# A minibinder against Alkalimonas SufE

The binder covered a patch of SufE, a cysteine desulfuration protein from Alkalimonas, made of helices and neighbouring loops that presented aromatic, polar and positively charged side chains. The structures and binding effects described here came from computation, not measurement.

Target sequence: MLFRLASTIDLTAEALRQVEQSLPELAQQGHWQERYRRLMQLAKQLPVIPEEHRPTSALIDGCESRAWLMHYHDGATDKHYFLFESDARIVKALLAVLLCQINGMSTEELKSTKLEQCLQRLHLTQHLSQSRARGLTAVIQRLKKIQSS

Starting minibinder, 92 residues: MRLRDAIGDPRALLRYARRLRRRYARRIRRAVRRGASDRRLRRILARAADEFMGVIDYEEDAIDELERLERELAGIGLEVEFMPNGAVFLRM

Predicted complex (target, then binder):
Amino acid sequence: MLFRLASTIDLTAEALRQVEQSLPELAQQGHWQERYRRLMQLAKQLPVIPEEHRPTSALIDGCESRAWLMHYHDGATDKHYFLFESDARIVKALLAVLLCQINGMSTEELKSTKLEQCLQRLHLTQHLSQSRARGLTAVIQRLKKIQSS
Amino acid sequence: MRLRDAIGDPRALLRYARRLRRRYARRIRRAVRRGASDRRLRRILARAADEFMGVIDYEEDAIDELERLERELAGIGLEVEFMPNGAVFLRM
């Protein structure tokens, strides 16, 4: 109903902690169909960010589907937080898998993180369509700019 | 109906997926009856994979329809494995 940035950050962080706790089970799924079902179910737990509250600068232009990445640095605690959305639920799910591994990191922790490895741990990138792979590559490039700032 | 018209409407997405299943099951059965080459069958299956993944990216319940297609094809002797990247593995 009402969009409130601080509470949305907190709700997203809690949902991302639950995604992170689910990663070992996701890695055990031998069939991609069950991994996709589980991923898309996990994405449903994430807060929905209405389009009017997504800054234009947050848009990351992927091929056929859109993705938004919003980044917030709490200078008082030195913690980095992320909000994200996509037109395609599987893309939002893949963003959650990536971002659950870095959400709440300090600047030093974030700078030392190898982002490509965060996705490779779950063998998820091996089976993405070209469109989804290009979208994730674009997100990773945006995150690398954040790492270097 | 086009896929983009169904986005945001789970029931429309599932109707779209059911239409895909029926269309491709019929097309593949016909191709097999006519003695289609491996190359032609793989082309039809690759197109099916692309269209199904386009629906599944928005609605995971559409996976059920893809699995139903796999079972229907197994019933006519085609062991097919669809991959999310659009690859298809086929044994006859």

Each candidate added swaps to the baseline, the best design at that point, and was compared with it. All swaps were in the binder.

## 1. L66M + F82A + P84G

L66M + F82A + P84G was likely a setback. In the binder's third helix, Met66 lay against the target's Trp32 as leucine had. However, Ala82 in the first strand lost phenylalanine's backbone hydrogen bond to Trp32, and Gly84 only grazed that ring, whereas the loop proline had packed against target Trp32, Tyr36 and His127. Binder Asp57 gained a hydrogen bond to Tyr36, but thinner packing around the tryptophan plausibly outweighed it.

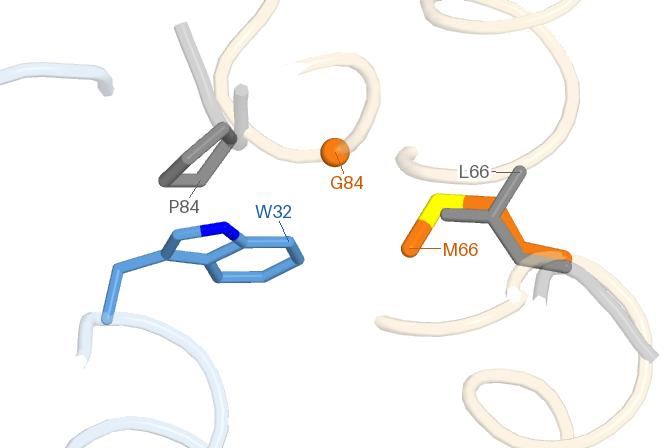
P84G and L66M near target Trp32, with the old binder laid onto the new pose; old side chains are gray, new ones orange and target residues blue. The close-ups each come from a single predicted structure, whose polar contacts are dashed; the text follows the consensus of the predictions, so the two can differ.

## 2. E59Y + F82H

Engineered into the baseline, E59Y + F82H was predicted to loosen binding sharply, and no reliable complex emerged. Tyrosine removed the charge with which the binder's loop residue Glu59 had paired with target Arg89. Histidine put a smaller, more polar ring at position 82. Either change could have been responsible.

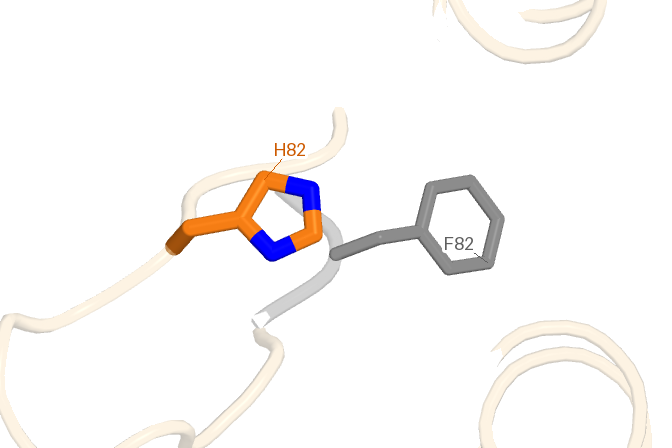
F82H laid onto the earlier design's pose, with no target residue close enough to be drawn.

## 3. M83V + N85Q

The model suggested that M83V + N85Q left affinity about where it was. The shorter Val83, in the binder's first strand, hardly reached target Trp32, against which methionine had packed. In the following loop, Gln85 gave up asparagine's backbone-to-backbone bond with target His127 and its packing on Leu128, but still hydrogen-bonded to His127 and reached the backbone of Gln126. The new bonds may have offset the losses. Neither swap was kept.

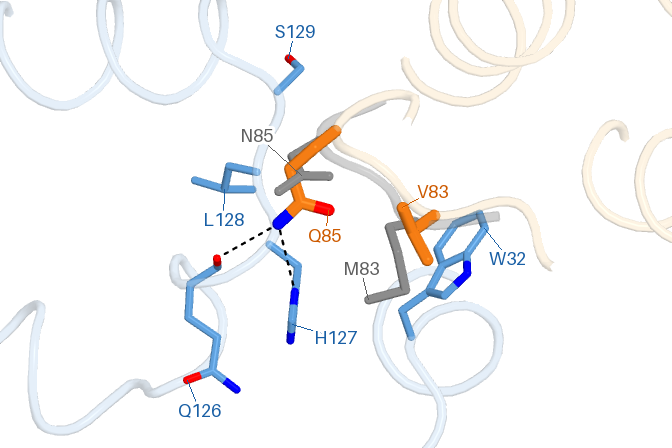
N85Q and M83V with target Trp32, Gln126, His127, Leu128 and Ser129.

## 4. F82M + P84R

F82M + P84R was likely a major setback, as the binder could not be placed with confidence. Methionine replaced the rigid ring at position 82 with a flexible chain. Arginine put a long, charged group where the compact Pro84 had nestled among target Trp32, Tyr36 and His127, so crowding was one possible cause.

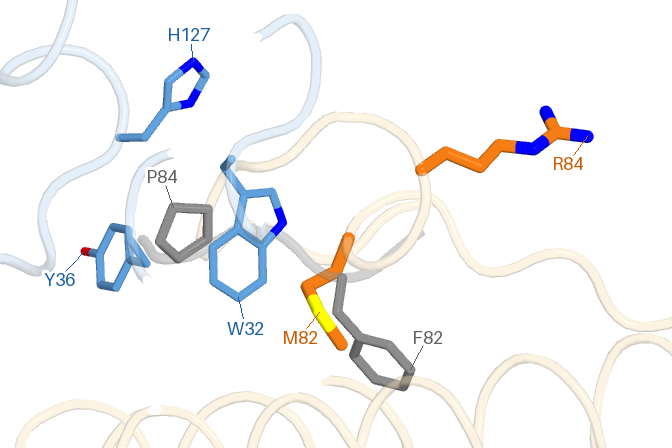
P84R and F82M laid onto the earlier design's pose, beside target Trp32, Tyr36 and His127.

## 5. F52L + E67Q

Introduced into the baseline, F52L + E67Q tightened predicted binding. Position 52, in the binder's second helix, had no lasting target contact before or after. In the third helix, Glu67 had formed a salt bridge with target Arg37, while Gln67 hydrogen-bonded to Gln33, Glu34 and Arg37. An amide can both donate and accept hydrogen bonds, which probably suited this mix of charges.

Binder Glu60 also gained packing on target Gln41, and Glu70 a hydrogen bond to Gln33, although Met53 lost contact with Tyr36. Both swaps entered the baseline, their separate contributions unknown.

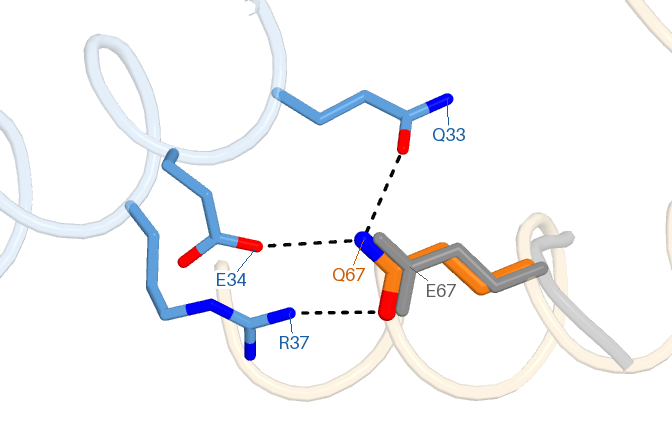
E67Q with target Gln33, Glu34 and Arg37.

## 6. M53Q + M83N + N85M

The model suggested that M53Q + M83N + N85M left affinity far lower than before. In the binder's second helix, Gln53 rested on target Arg132 instead of Trp32, while Asn83 still touched Trp32. Met85 lay along target His127, Leu128 and Ser129 without asparagine's backbone bond. Farther away, binder Gln67 lost its bonds to Glu34 and Arg37, and Glu60 left Gln41. A new salt bridge from binder Asp61 to Arg37 apparently did not compensate.

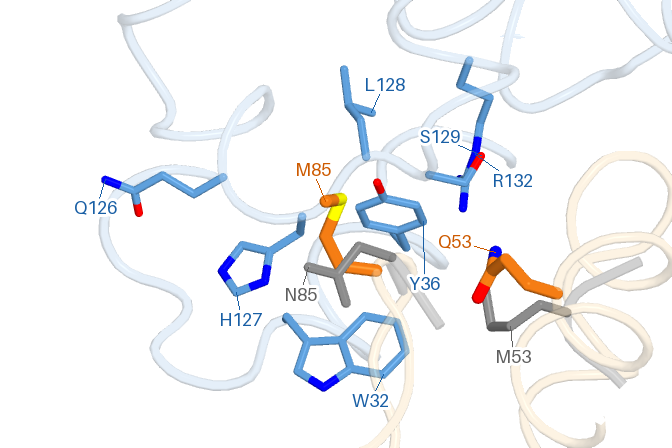
N85M and M53Q with target Trp32, Tyr36, Gln126 to Ser129 and Arg132.

## 7. E59K + E60R

E59K + E60R was likely a severe setback and gave no dependable binding mode. Both binder glutamates had paired with target Arg89. Glu60, at the start of the third helix, had also bridged to Lys44 and packed against Arg37, Met40 and Gln41. Reversing both charges beside so basic a surface presumably turned attraction into repulsion.

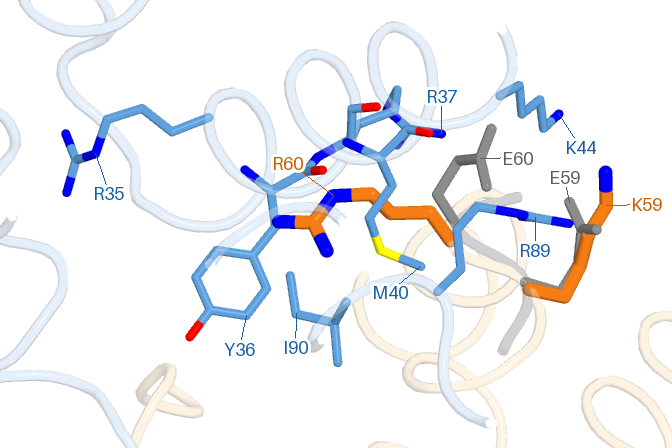
E60R and E59K laid onto the earlier design's pose, facing target residues including Arg37, Met40, Lys44 and Arg89.

## 8. D57F + I63D

Built into the baseline, D57F + I63D was predicted to loosen binding greatly, leaving the binder's position uncertain. Asp57, in the binder's second helix, had bonded backbone to backbone with target Arg89 and Ile90 and formed a salt bridge with Arg132. Phenylalanine added bulk and could not supply that charge. In the third helix, aspartate replaced the nonpolar Ile63, which had rested on target Gln33 and Arg37. Either loss may have mattered.

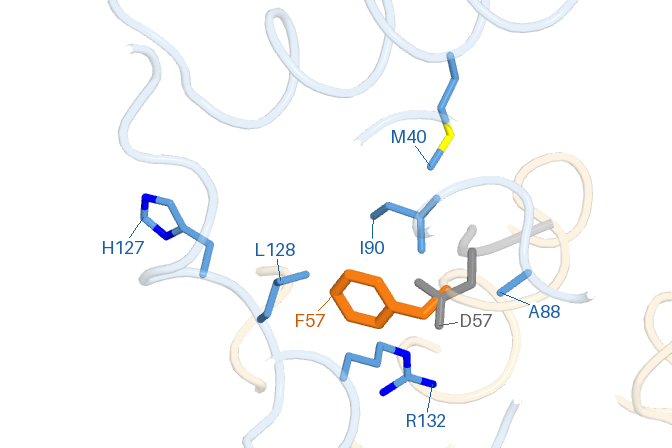
D57F with target Met40, Ala88, Ile90, His127, Leu128 and Arg132.

## 9. Y58H + D61T

The model suggested that Y58H + D61T left affinity higher than before. At the end of the binder's second helix, His58 kept tyrosine's packing on target Ala88 and its backbone bond to Arg89. It also hydrogen-bonded to the backbone of Asp87, a residue that tyrosine had only leaned on. Position 61, in the third helix, just brushed target Arg37 in both forms. The added bond was a plausible source of the gain, though it was not tested alone. Both swaps were carried forward.

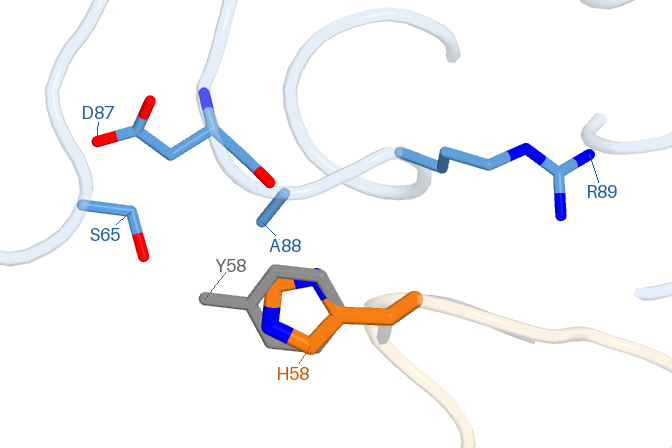
Y58H with target Ser65, Asp87, Ala88 and Arg89.

## 10. I56L + L66M + P84L

I56L + L66M + P84L was likely a large setback. Leu56, in the binder's second helix, remained marginal to the interface, and Met66 again packed on target Trp32. Leu84 touched Trp32, Tyr36 and Leu128, but lost the His127 contact and a backbone bond to Arg132 that proline made in this baseline. Binder Met53 bonded to Arg132 and left Trp32, while Glu60 lost Gln41 and Gln67 lost Arg37. The bulkier residue at 84 may have nudged the binder out of position.

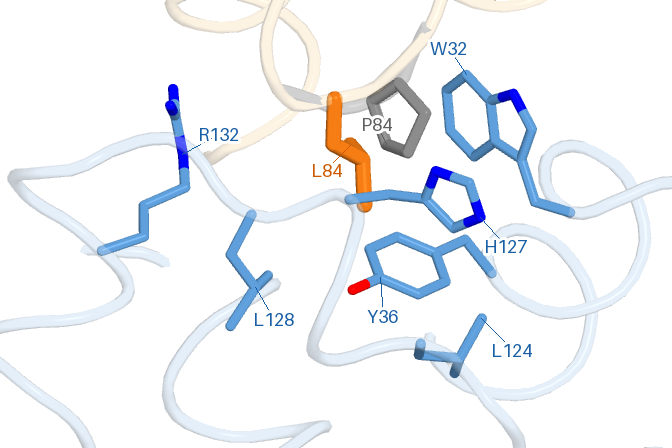
P84L with target Trp32, Tyr36, Leu124, His127, Leu128 and Arg132.

## 11. M53F + N85E

Added to the baseline, M53F + N85E loosened predicted binding considerably. Phe53 packed on target Trp32 as methionine had, and binder Ile56 gained contact with Tyr36. Glu85 hydrogen-bonded to target His127 but lost the backbone pairing and the Leu128 contact. Glutamine had lost these in candidate 3 with no net cost, so they alone hardly explained the drop. The clearer difference was distant: binder Gln67 let go of Glu34 and Arg37, and Glu60 of Gln41.

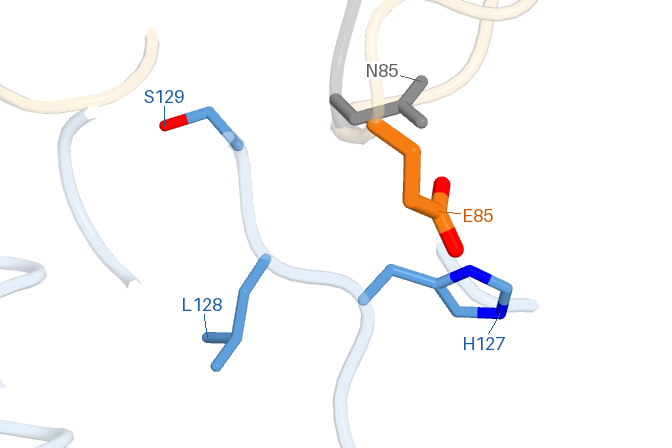
N85E with target His127, Leu128 and Ser129.

## 12. A46L + P84A + L90F

The model suggested that A46L + P84A + L90F raised affinity. Ala84 kept proline's packing on target Trp32 and His127 and its backbone bond to Arg132, but no longer touched Tyr36. Binder positions 46, in the second helix, and 90, in the second strand, made no persistent target contact in either form. The contacts did not explain the gain, although the larger nonpolar residues might have firmed up the binder's own fold. All three swaps joined the baseline.

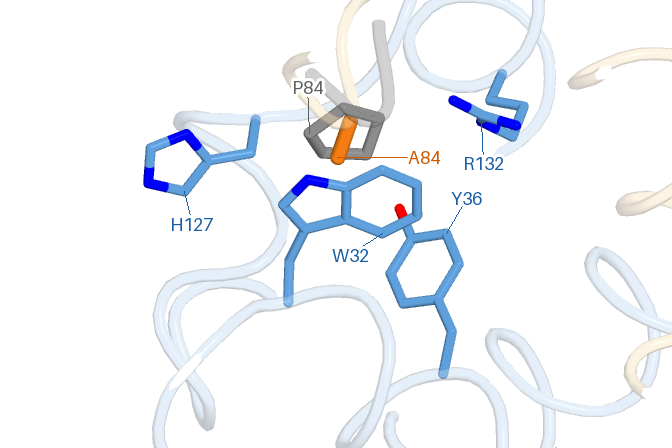
P84A with target Trp32, Tyr36, His127 and Arg132.

## 13. D64T + F82E

D64T + F82E was likely a heavy setback, with no trustworthy complex predicted. Threonine removed the charge behind the salt bridge from binder Asp64, in the third helix, to target Arg37. Glutamate replaced the nonpolar Phe82 with an acid, perhaps unsettling the strand whose backbone had bonded to target Trp32.

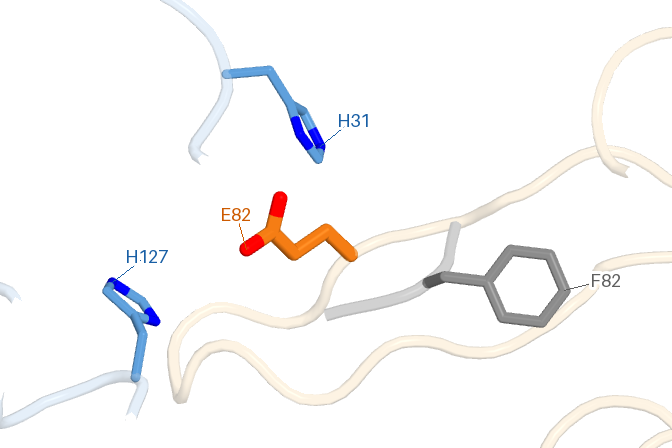
F82E laid onto the earlier design's pose, near target His31 and His127.

## 14. D57I + E60M + M83S

Engineered into the baseline, D57I + E60M + M83S was expected to weaken binding drastically, and the model settled on no convincing arrangement. Nonpolar residues at binder positions 57 and 60 could not form the salt bridges to target Arg132, Lys44 and Arg89. Met83 had only skimmed target Trp32 and His127 in this baseline, so the missing acids seemed the likelier cause.

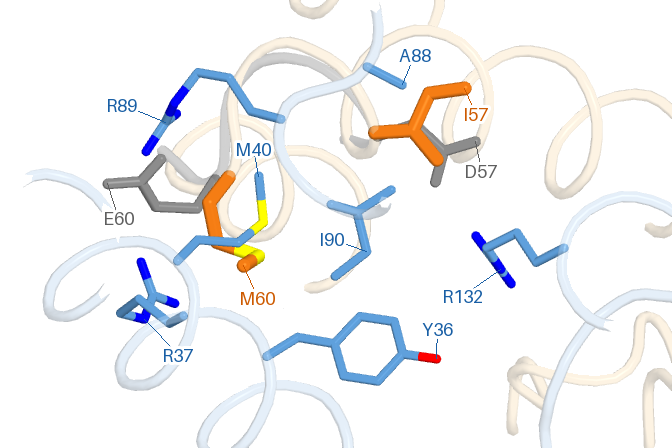
E60M and D57I laid onto the earlier design's pose, with target residues including Arg37, Met40, Arg89, Ile90 and Arg132.

## 15. E60N + F82L + N85T

The model suggested that E60N + F82L + N85T left affinity much lower, with no credible docking. Asn60 lacked the length and charge that had linked glutamate to target Lys44 and Arg89. Leu82 removed the binder's aromatic ring, and Thr85 put a branched residue where asparagine had met target His127 and Leu128. Their effects could not be separated.

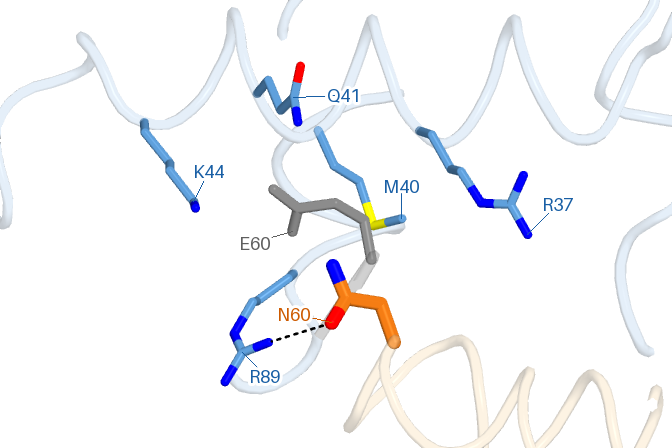
E60N with target Arg37, Met40, Gln41, Lys44 and Arg89.

## What the predictions favored

The best design was candidate 12, which carried A46L + F52L + Y58H + D61T + E67Q + P84A + L90F. It had a confidently modelled interface and was predicted to bind far better than the start.

Final sequence: MRLRDAIGDPRALLRYARRLRRRYARRIRRAVRRGASDRRLRRILLRAADELMGVIDHEETAIDELQRLERELAGIGLEVEFMANGAVFFRM

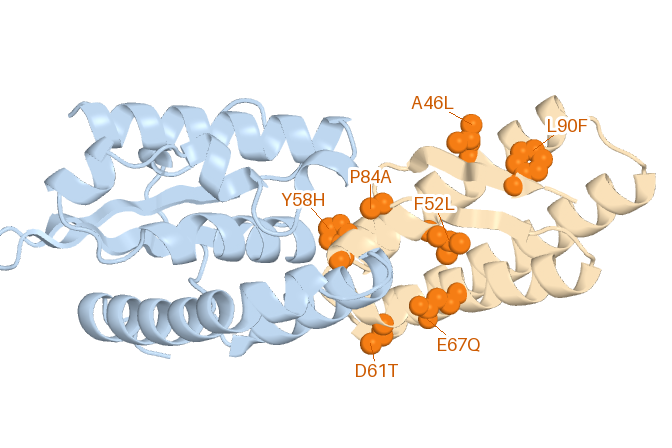
The final complex, with the target pale blue, the binder pale orange and side chains that differ from the start as orange spheres.

Because swaps always came in groups, preferences at single positions remained inferences. The predictions favored acids at binder positions 57, 59, 60 and 64, facing the target's Arg132, Arg89, Lys44 and Arg37. Beside them, they favored a nonpolar Ile63, a histidine at 58 bonding to the target's Asp87 backbone, and a neutral amide at 67 spanning Gln33, Glu34 and Arg37.

Around target Trp32 and His127, they favored nonpolar Met53 and Leu66, phenylalanine at 82, and a compact alanine or proline at 84. Asparagine suited position 85, and glutamine there was tolerated together with valine at 83. The changes to avoid were those seen only in poorer candidates, chiefly removing or reversing the four acids, replacing Phe82 or Met53, and putting glycine or a bulky side chain at 84.